A binder for this site on the signal recognition particle 19 kDa protein of Methanococcoides burtonii faces a largely helical surface where arginine, lysine and glutamate lie among leucines and alanines. The chemical problem is to cover the nonpolar parts while leaving each charged group either a partner or access to water. Every structure and binding effect described here comes from a predictive model, not from measurement.

Target sequence: MREKGKLVIWPANLDKSRSRKGGRIISRKSSLEAPLLRELTAAAEKLNLNPEVEADKKYPRTWWESSGRILVDNNEAKTMVARKIAKTIKEARGG

Starting antibody Fv: VH: QVQLVQSGAEVKKPGASVKVSCKAFGYTFTDYVIHWVRQAPGQGLEWVGWIYPGSGDTRYAQKFQGRVTMTRDTSISTAYMELSRLRSDDTAVYYCARSRGREDDRLDSWGQGTMVTVSS VL: DIQMTQSPSSVSASVGDRVTIACQASQYIANFLNWYQQRPGKAPQLLIYKASNLQSGVPSRFSGSGSGTDFTLTINSLQPEDFATYYCQQYVTDYLTFGGGTKLEIK

Predicted starting complex, target first:
Amino acid sequence: MREKGKLVIWPANLDKSRSRKGGRIISRKSSLEAPLLRELTAAAEKLNLNPEVEADKKYPRTWWESSGRILVDNNEAKTMVARKIAKTIKEARGG
Amino acid sequence: QVQLVQSGAEVKKPGASVKVSCKAFGYTFTDYVIHWVRQAPGQGLEWVGWIYPGSGDTRYAQKFQGRVTMTRDTSISTAYMELSRLRSDDTAVYYCARSRGREDDRLDSWGQGTMVTVSS
Amino acid sequence: DIQMTQSPSSVSASVGDRVTIACQASQYIANFLNWYQQRPGKAPQLLIYKASNLQSGVPSRFSGSGSGTDFTLTINSLQPEDFATYYCQQYVTDYLTFGGGTKLEIK
Repeated sequence: MREKGKLVIWPANLDKSRSRKGGRIISRKSSLEAPLLRELTAAAEKLNLNPEVEADKKYPRTWWESSGRILVDNNEAKTMVARKIAKTIKEARGG
Repeated sequence: QVQLVQSGAEVKKPGASVKVSCKAFGYTFTDYVIHWVRQAPGQGLEWVGWIYPGSGDTRYAQKFQGRVTMTRDTSISTAYMELSRLRSDDTAVYYCARSRGREDDRLDSWGQGTMVTVSS
Repeated sequence: DIQMTQSPSSVSASVGDRVTIACQASQYIANFLNWYQQRPGKAPQLLIYKASNLQSGVPSRFSGSGSGTDFTLTINSLQPEDFATYYCQQYVTDYLTFGGGTKLEIK
């Protein structure tokens, strides 16, 4: 999913508690418990992905929940970017 | 007005456990996270962990994992922190503090602190 | 873990002075940083949240700046009640860490 020529990354995309149909795009082993929008933002900044934060956006399949999203540079496949973000957050969490 | 009131000072021997309470006033207890932060004499602040009273979910700093248990009783708006297998370097003032949680972990209200002294 | 390094560890200044206190994170934390004031014998109090926003009731002589890894707390026109220790704290994850503190002493 793209917006403004950038990759759209949602917290749901990295969330261990969600099914693939529920928005997860990487393996559960690579995923995180309860990823935070601020964690995605900081990880994307560390990775030089120039994130834009959209705090009020809702994930399409759970429109009643507001999680926000980030828009990041489109230089790699979305799943590769998501894995790098998840790994970076795991390192920040200490594990 | 928001207020967190903690239990009184404790003196313990090495190897014992201590349980500190934090009673909340002036807000909906289950809507906010309770953090525990300690401060050894003459030292800085050290985060111990948090509990979300609405769900009972917790997070503990790795250094305390296996020795700390955080619980709550929502019927009396009270959070608890229990630290086991006490050592002399656990001597500190233990604070509770609240935050909104989720995307906002500013600690906007603090308890008065509970001195825990561990000595043989 | 994210380590927060404050400098200086202590500073002496006179009433009316401008004081700056630095805080450096061991990794990129965007603007997810808070500042606290702790007066002797008292619990800490929130001063600044999200790097630069004043908490309600905090005097305008306090300001925060920075993003990424380098952050500054500034006190303009220092007052006697500002004698305290100041802590930065990151919250980029739900595992919090504090800086080591900066003790501000009035000459």

Binder residues carry H: or L: for the heavy or light chain and are numbered sequentially along each. Target residues have no prefix. Each variant is made from the baseline, the best design so far.

## Variant 1: L:Y28→I, L:Y91→F

With L:Y28→I and L:Y91→F, predicted binding is essentially unchanged, and the starting design remains the baseline. In CDR-L1, isoleucine still touches E45 but gives up the tyrosine's hydrogen bond to it and the contact with K46. In CDR-L3, phenylalanine keeps both the packing and the backbone hydrogen bond to R38, neither of which needs a hydroxyl.

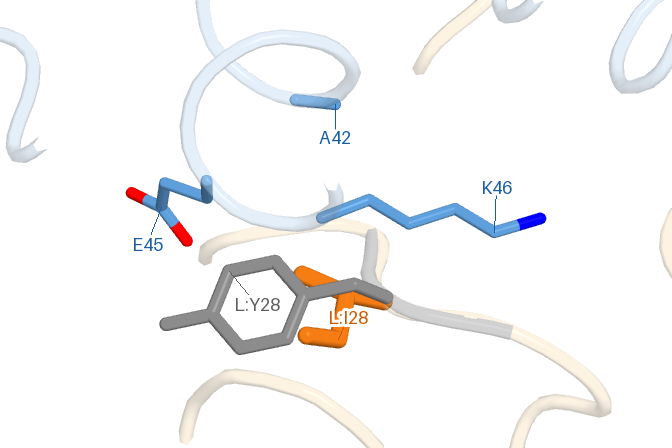
L:Y28→I beside A42, E45 and K46, with the old side chain gray, the new one orange and target residues blue. These views use one predicted model apiece and draw its polar contacts as dashes; the text goes by what most predictions agree on, which may be fewer bonds.

## Variant 2: L:Y28→H, L:F32→Y

Pairing L:Y28→H with L:F32→Y leaves predicted affinity about level, so neither is kept. Histidine rests against E45 and K46 without the hydrogen bond to E45. L:Y32 preserves the ring contact with R38 and adds packing and a hydrogen bond to T41, so gains and losses may cancel.

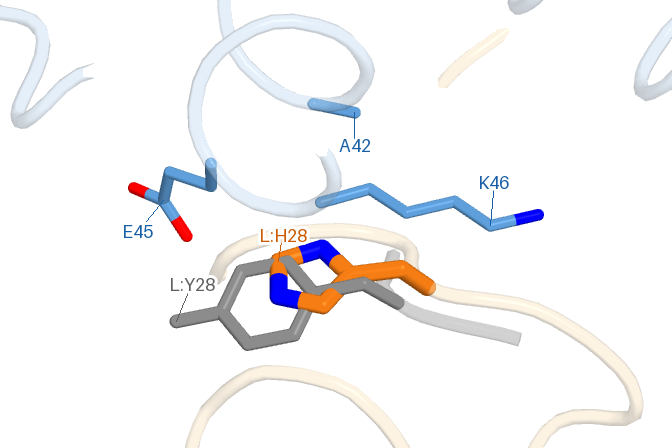
L:Y28→H with A42, E45 and K46.

## Variant 3: L:T93→W

L:T93→W makes predicted affinity fall sharply and is discarded. This CDR-L3 threonine fits against E39, A92 and R93 while its backbone bonds to R38. With tryptophan the model finds no reliable placement for the binder, plausibly because the indole is too large for that space.

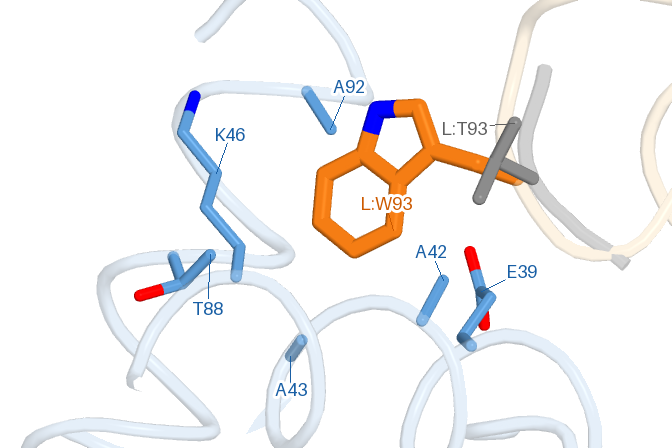
L:T93→W near E39, A42 and A92, with the old binder overlaid on the new pose.

## Variant 4: L:F32→D

The calculation strongly disfavors L:F32→D, and the baseline stands. The CDR-L1 phenylalanine lies against R38, whereas aspartate yields no trustworthy complex. An acid might seem a natural partner for arginine, but the ring's broad surface appears to matter more here.

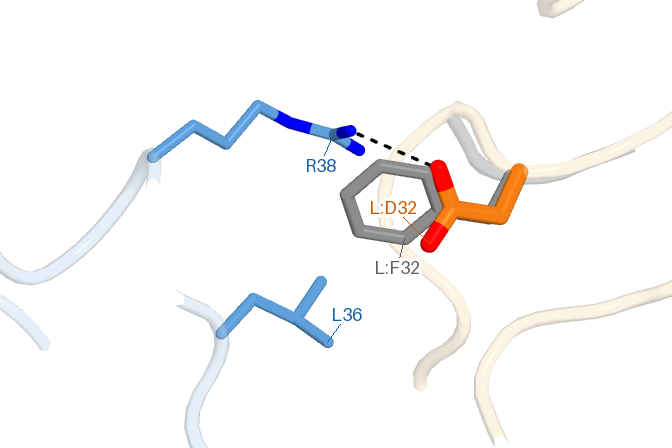
L:F32→D with L36 and R38, the old binder superimposed on the new pose.

## Variant 5: H:R59→Y, H:E103→F

After H:R59→Y and H:E103→F, the design is about as likely to bind, by the model, and is not retained. The CDR-H2 substitution removes a marginal contact with E33. In CDR-H3, phenylalanine trades glutamate's hydrogen bonds to the L37 and R38 backbone for packing across L37, R38, T41, V53 and A55. R38 also loses its links to H:D105 and the L:V92 and L:T93 backbone, perhaps offsetting the added surface.

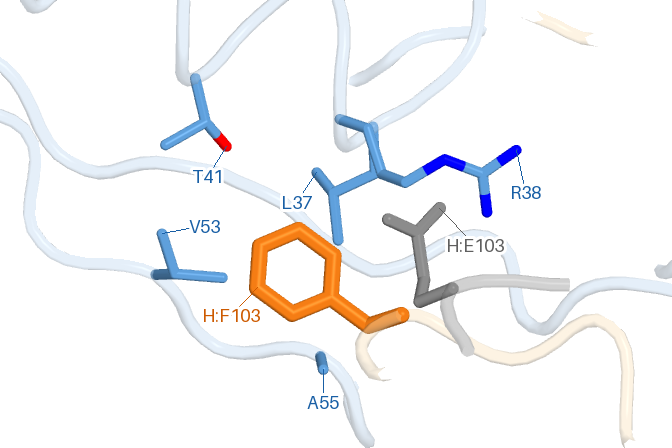
H:E103→F among L37, R38, T41, V53 and A55, with the old binder overlaid on the new pose.

## Variant 6: H:R102→I, L:V92→K

Predicted binding is greatly reduced by H:R102→I with L:V92→K, and both are dropped. The original residues, in CDR-H3 and CDR-L3, each bond to R38 through the backbone. The variant has no dependable pose. Lysine may be repelled by R38, but the substitutions' effects cannot be separated.

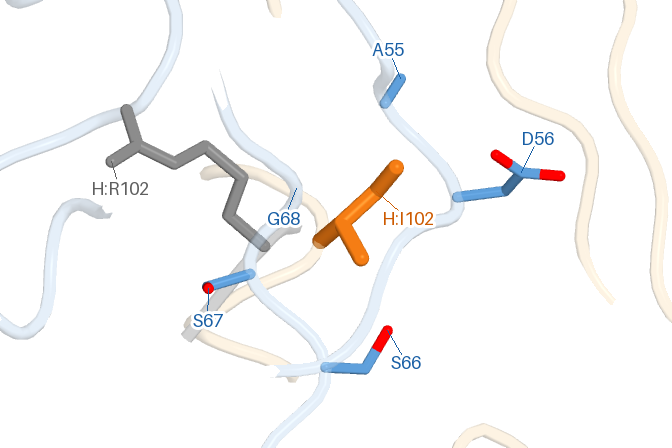
H:R102→I near A55, D56 and S66, the old binder superimposed on the new pose.

## Variant 7: H:R102→D, L:D94→E

Predicted affinity falls with H:R102→D and L:D94→E, leaving the baseline in place. H:D102 keeps the backbone bond to R38, and L:E94 still meets L36. However, the binder shifts, gaining contacts with Y59, P60 and W63 while losing others, including the H:D105 salt bridge to R38. That rearrangement may account for the decline.

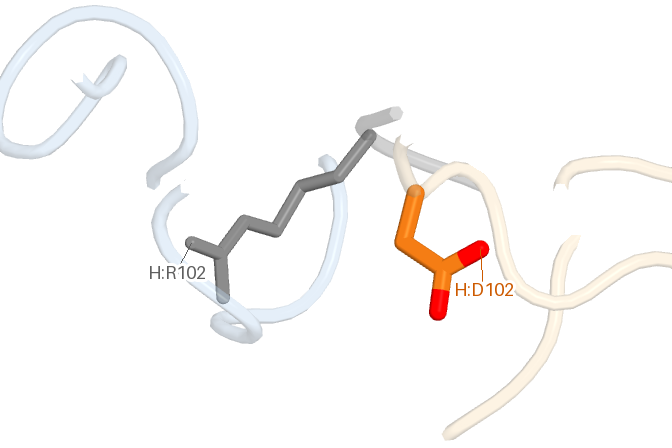
H:R102→D, with the old binder overlaid on the new pose and no target residue near enough to draw.

## Variant 8: H:R59→N, L:Y95→E

The combination of H:R59→N and L:Y95→E is slightly disfavored by the calculation and set aside. H:R59 only grazes E33, and neither L:Y95 nor the new residues touch the target consistently. The cost may be indirect, since R38 loses its bonds to H:R102 and H:D105.

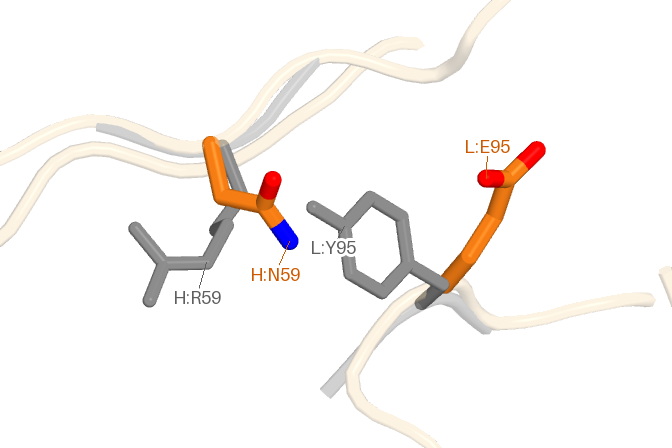
H:R59→N and L:Y95→E, with the old binder overlaid on the new pose and no target residue in drawing range.

## Variant 9: L:V92→M, L:D94→E

L:V92→M with L:D94→E makes the design less likely to bind, by the model, so the baseline holds. The valine's backbone bond to R38 and the aspartate's contact with L36 give way to an uncertain pose. Both side chains grow longer and might disturb the fit of CDR-L3.

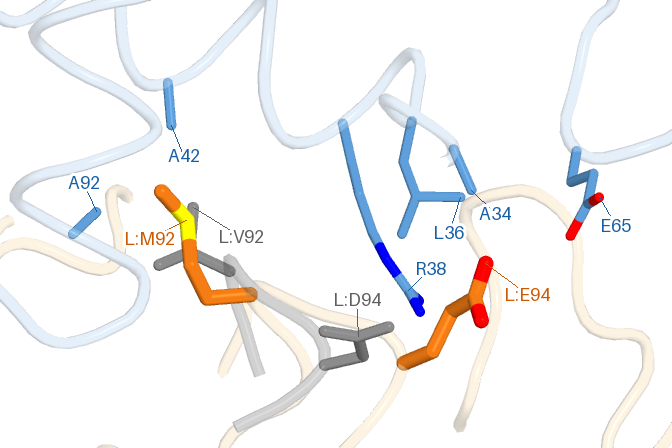
L:V92→M and L:D94→E with A34, L36, R38 and A42.

## Variant 10: L:I29→L, L:T93→W

Together, L:I29→L and L:T93→W bring a steep fall in predicted affinity and are not adopted. L:I29 in CDR-L1 merely brushes A42, whereas L:T93 engages R38, E39, A92 and R93. No credible complex emerges, and the tryptophan's effect on its own is enough to explain that, so little can be inferred about the leucine.

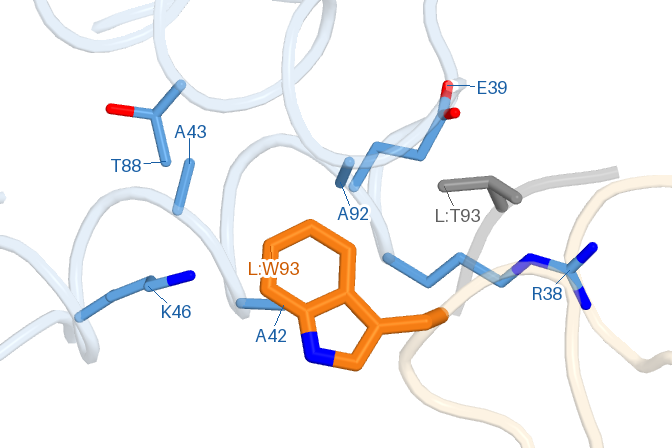
L:T93→W near R38, E39, A42 and A92.

## Variant 11: L:V92→N

L:V92→N alone leaves predicted binding much reduced and is rejected. The model can no longer place the binder with confidence. Valine bonds to R38 through its backbone, which asparagine could also do, so that contact does not explain the loss. The branched, nonpolar side chain may help shape the loop.

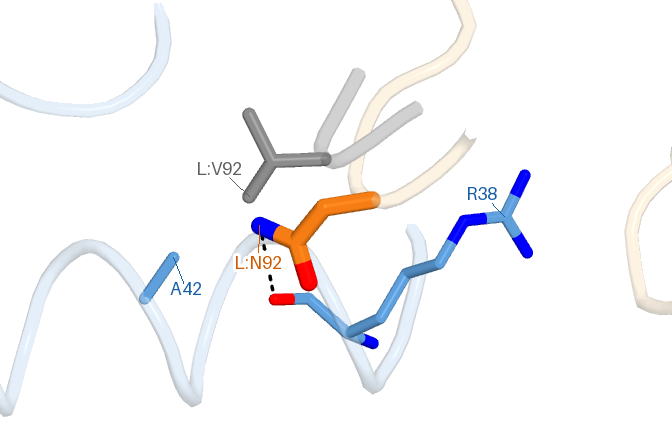
L:V92→N beside R38 and A42.

## Variant 12: H:W50→Y, H:E103→Y

With H:W50→Y and H:E103→Y, predicted affinity rises, and this variant becomes the baseline. H:Y103 replaces hydrogen bonds to the target backbone with packing against L37, R38 and V53, while L:D94 gains a salt bridge to R38. Neither H:W50 nor H:Y50 in CDR-H2 makes a lasting target contact. The new packing may help, but credit cannot be assigned to either substitution alone.

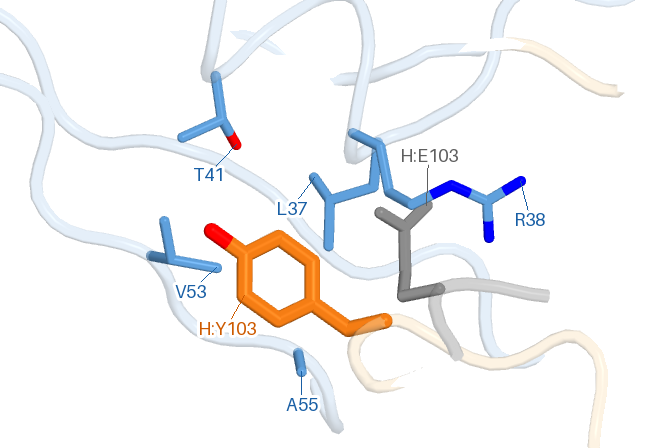
H:E103→Y near L37, R38 and V53, the old binder superimposed on the new pose.

## Variant 13: H:Y103→E, L:D94→Y

Predicted binding is improved by H:Y103→E with L:D94→Y, and both join H:Y50 in the baseline. The restored glutamate gives up V53 but again bonds to the L37 and R38 backbone. L:Y94 exchanges the R38 salt bridge for a hydrogen bond to the A34 backbone, and extends its packing from L36 to A34 and R93. The ring seems to span a gap that aspartate cannot.

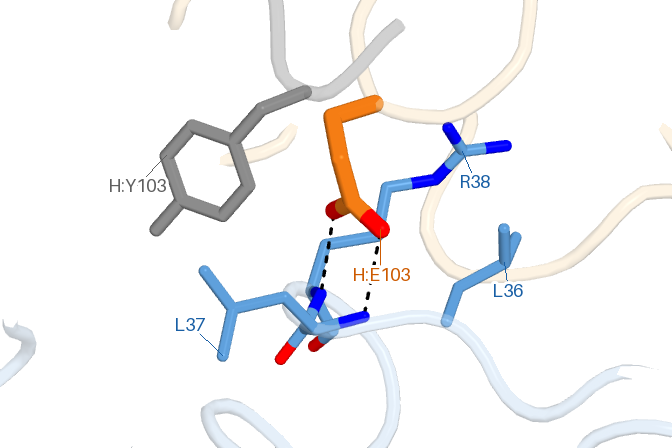
H:Y103→E with L36, L37 and R38, the old binder overlaid on the new pose.

## Variant 14: L:Y91→E

L:Y91→E is neither clearly favored nor disfavored by the calculation, so tyrosine stays. The ring's packing against R38 disappears, but the backbone hydrogen bond survives. As with phenylalanine earlier, this suggests that the position works mainly through its main chain.

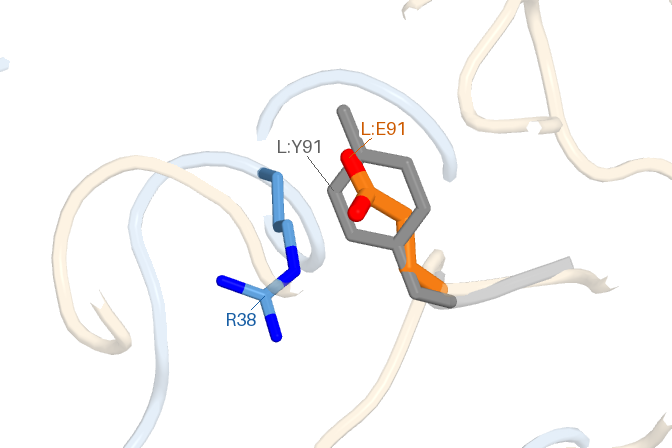
L:Y91→E beside R38.

## Variant 15: H:R102→D, L:V92→Q

Carrying H:R102→D and L:V92→Q, the design is far less likely to bind, by the model, and goes no further. Both positions offer backbone bonds to R38 in the baseline, but the new pose is too uncertain to read. The result fits a preference for L:V92, although the charge reversal in CDR-H3 may contribute.

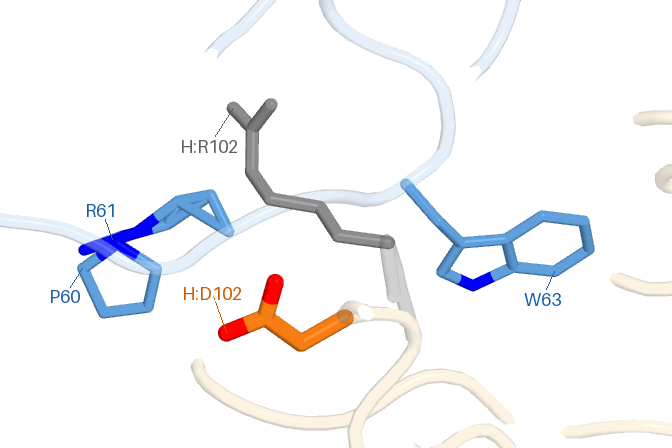
H:R102→D near P60, R61 and W63, the old binder superimposed on the new pose.

## Variant 16: L:Y94→D

On reverting L:Y94→D, predicted affinity falls, so the baseline keeps tyrosine. Aspartate still touches L36 but loses A34 and R93, and its negative charge sits close to E39. This single substitution isolates the tyrosine's benefit, which probably combines wider contact with relief of repulsion.

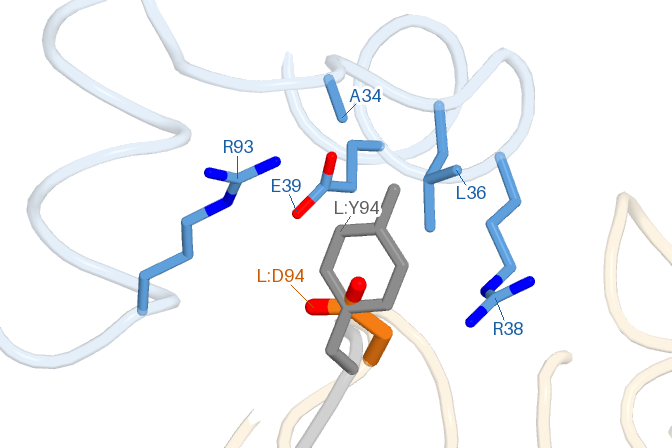
L:Y94→D among A34, L36, R38, E39 and R93.

## Variant 17: H:R59→Y, H:D104→Y

H:R59→Y and H:D104→Y leave predicted binding about the same and are not carried forward. The first removes a positive charge near R93, and the second a faint CDR-H3 contact with R38. Neither tyrosine settles against the target, consistent with both positions being peripheral.

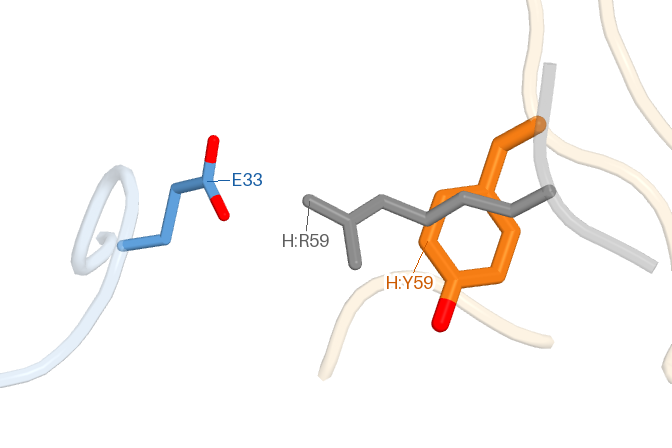
H:R59→Y with E33.

## Variant 18: L:I29→L

Predicted affinity rises slightly with L:I29→L, which enters the baseline. Leucine, like isoleucine, hardly reaches A42, so any benefit is probably indirect. L:T93 gains a hydrogen bond to E39, L:Y95 bonds to the A92 backbone, and H:D105 packs against R38. In exchange, L:V92 loses its bond to R38 and L:T93 its contact with A92 and R93.

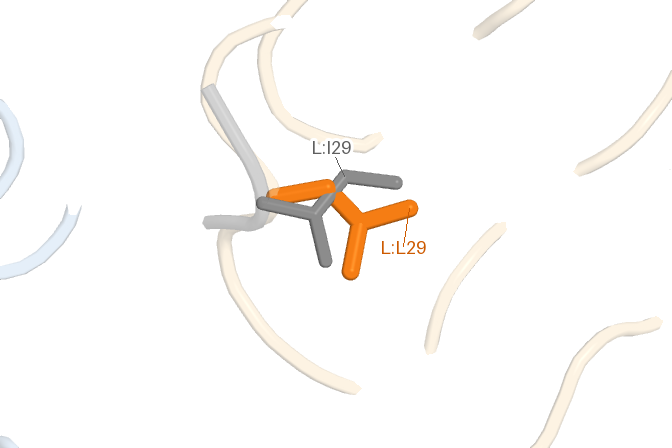
L:I29→L, with no target residue close enough to draw.

## Variant 19: L:F32→K

L:F32→K is heavily disfavored by the calculation, and phenylalanine stays. Its ring covers R38, T41 and A42, whereas lysine gives no convincing complex. A positive charge beside R38 may hurt, but aspartate's similar outcome points to loss of the ring as the common cause.

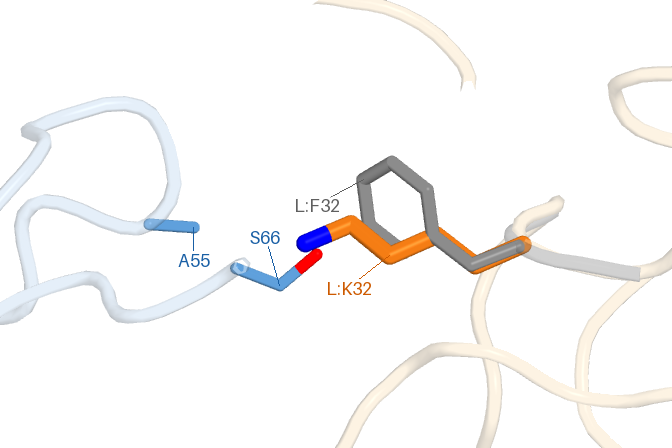
L:F32→K near A55 and S66, with the old binder overlaid on the new pose.

## The resulting design

The best design overall is variant 18, which differs from the start by H:W50→Y, L:I29→L and L:D94→Y. Its predicted binding is greatly improved over the starting Fv, though the model is only moderately confident of the interface.

Final sequence: VH: QVQLVQSGAEVKKPGASVKVSCKAFGYTFTDYVIHWVRQAPGQGLEWVGYIYPGSGDTRYAQKFQGRVTMTRDTSISTAYMELSRLRSDDTAVYYCARSRGREDDRLDSWGQGTMVTVSS VL: DIQMTQSPSSVSASVGDRVTIACQASQYLANFLNWYQQRPGKAPQLLIYKASNLQSGVPSRFSGSGSGTDFTLTINSLQPEDFATYYCQQYVTYYLTFGGGTKLEIK

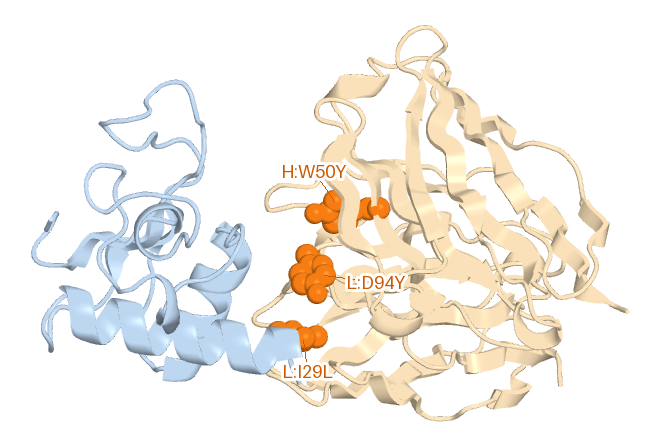
The whole final complex, with the target pale blue, the binder pale orange and side chains that differ from the start as orange spheres.

## What the target asks of a binder

The predictions favor a binder that surrounds R38. In the final design, H:G101, H:R102, L:Y91 and L:T93 supply backbone hydrogen bonds, H:D105 a salt bridge, and L:F32 an aromatic face. Beside this center, they favor tyrosine over aspartate at L:94, near R93, and the small polar L:T93 against E39. L:V92 is best retained even though its bond to R38 comes and goes, since every variant replacing it is disfavored.

There appears to be more freedom at H:103, where glutamate bonds to the target backbone and an aromatic ring can instead cover L37 and V53. L:28 and L:91 also tolerate the substitutions tried. Leucine has a slight predicted edge at L:29, while the contribution of H:Y50 is never isolated.

The calculations argue against a charged residue in place of the ring at L:32, tryptophan's bulk at L:93, and an acid near E39 at L:94. Variants replacing H:R102 are also disfavored, although each carries a second substitution that may share the responsibility.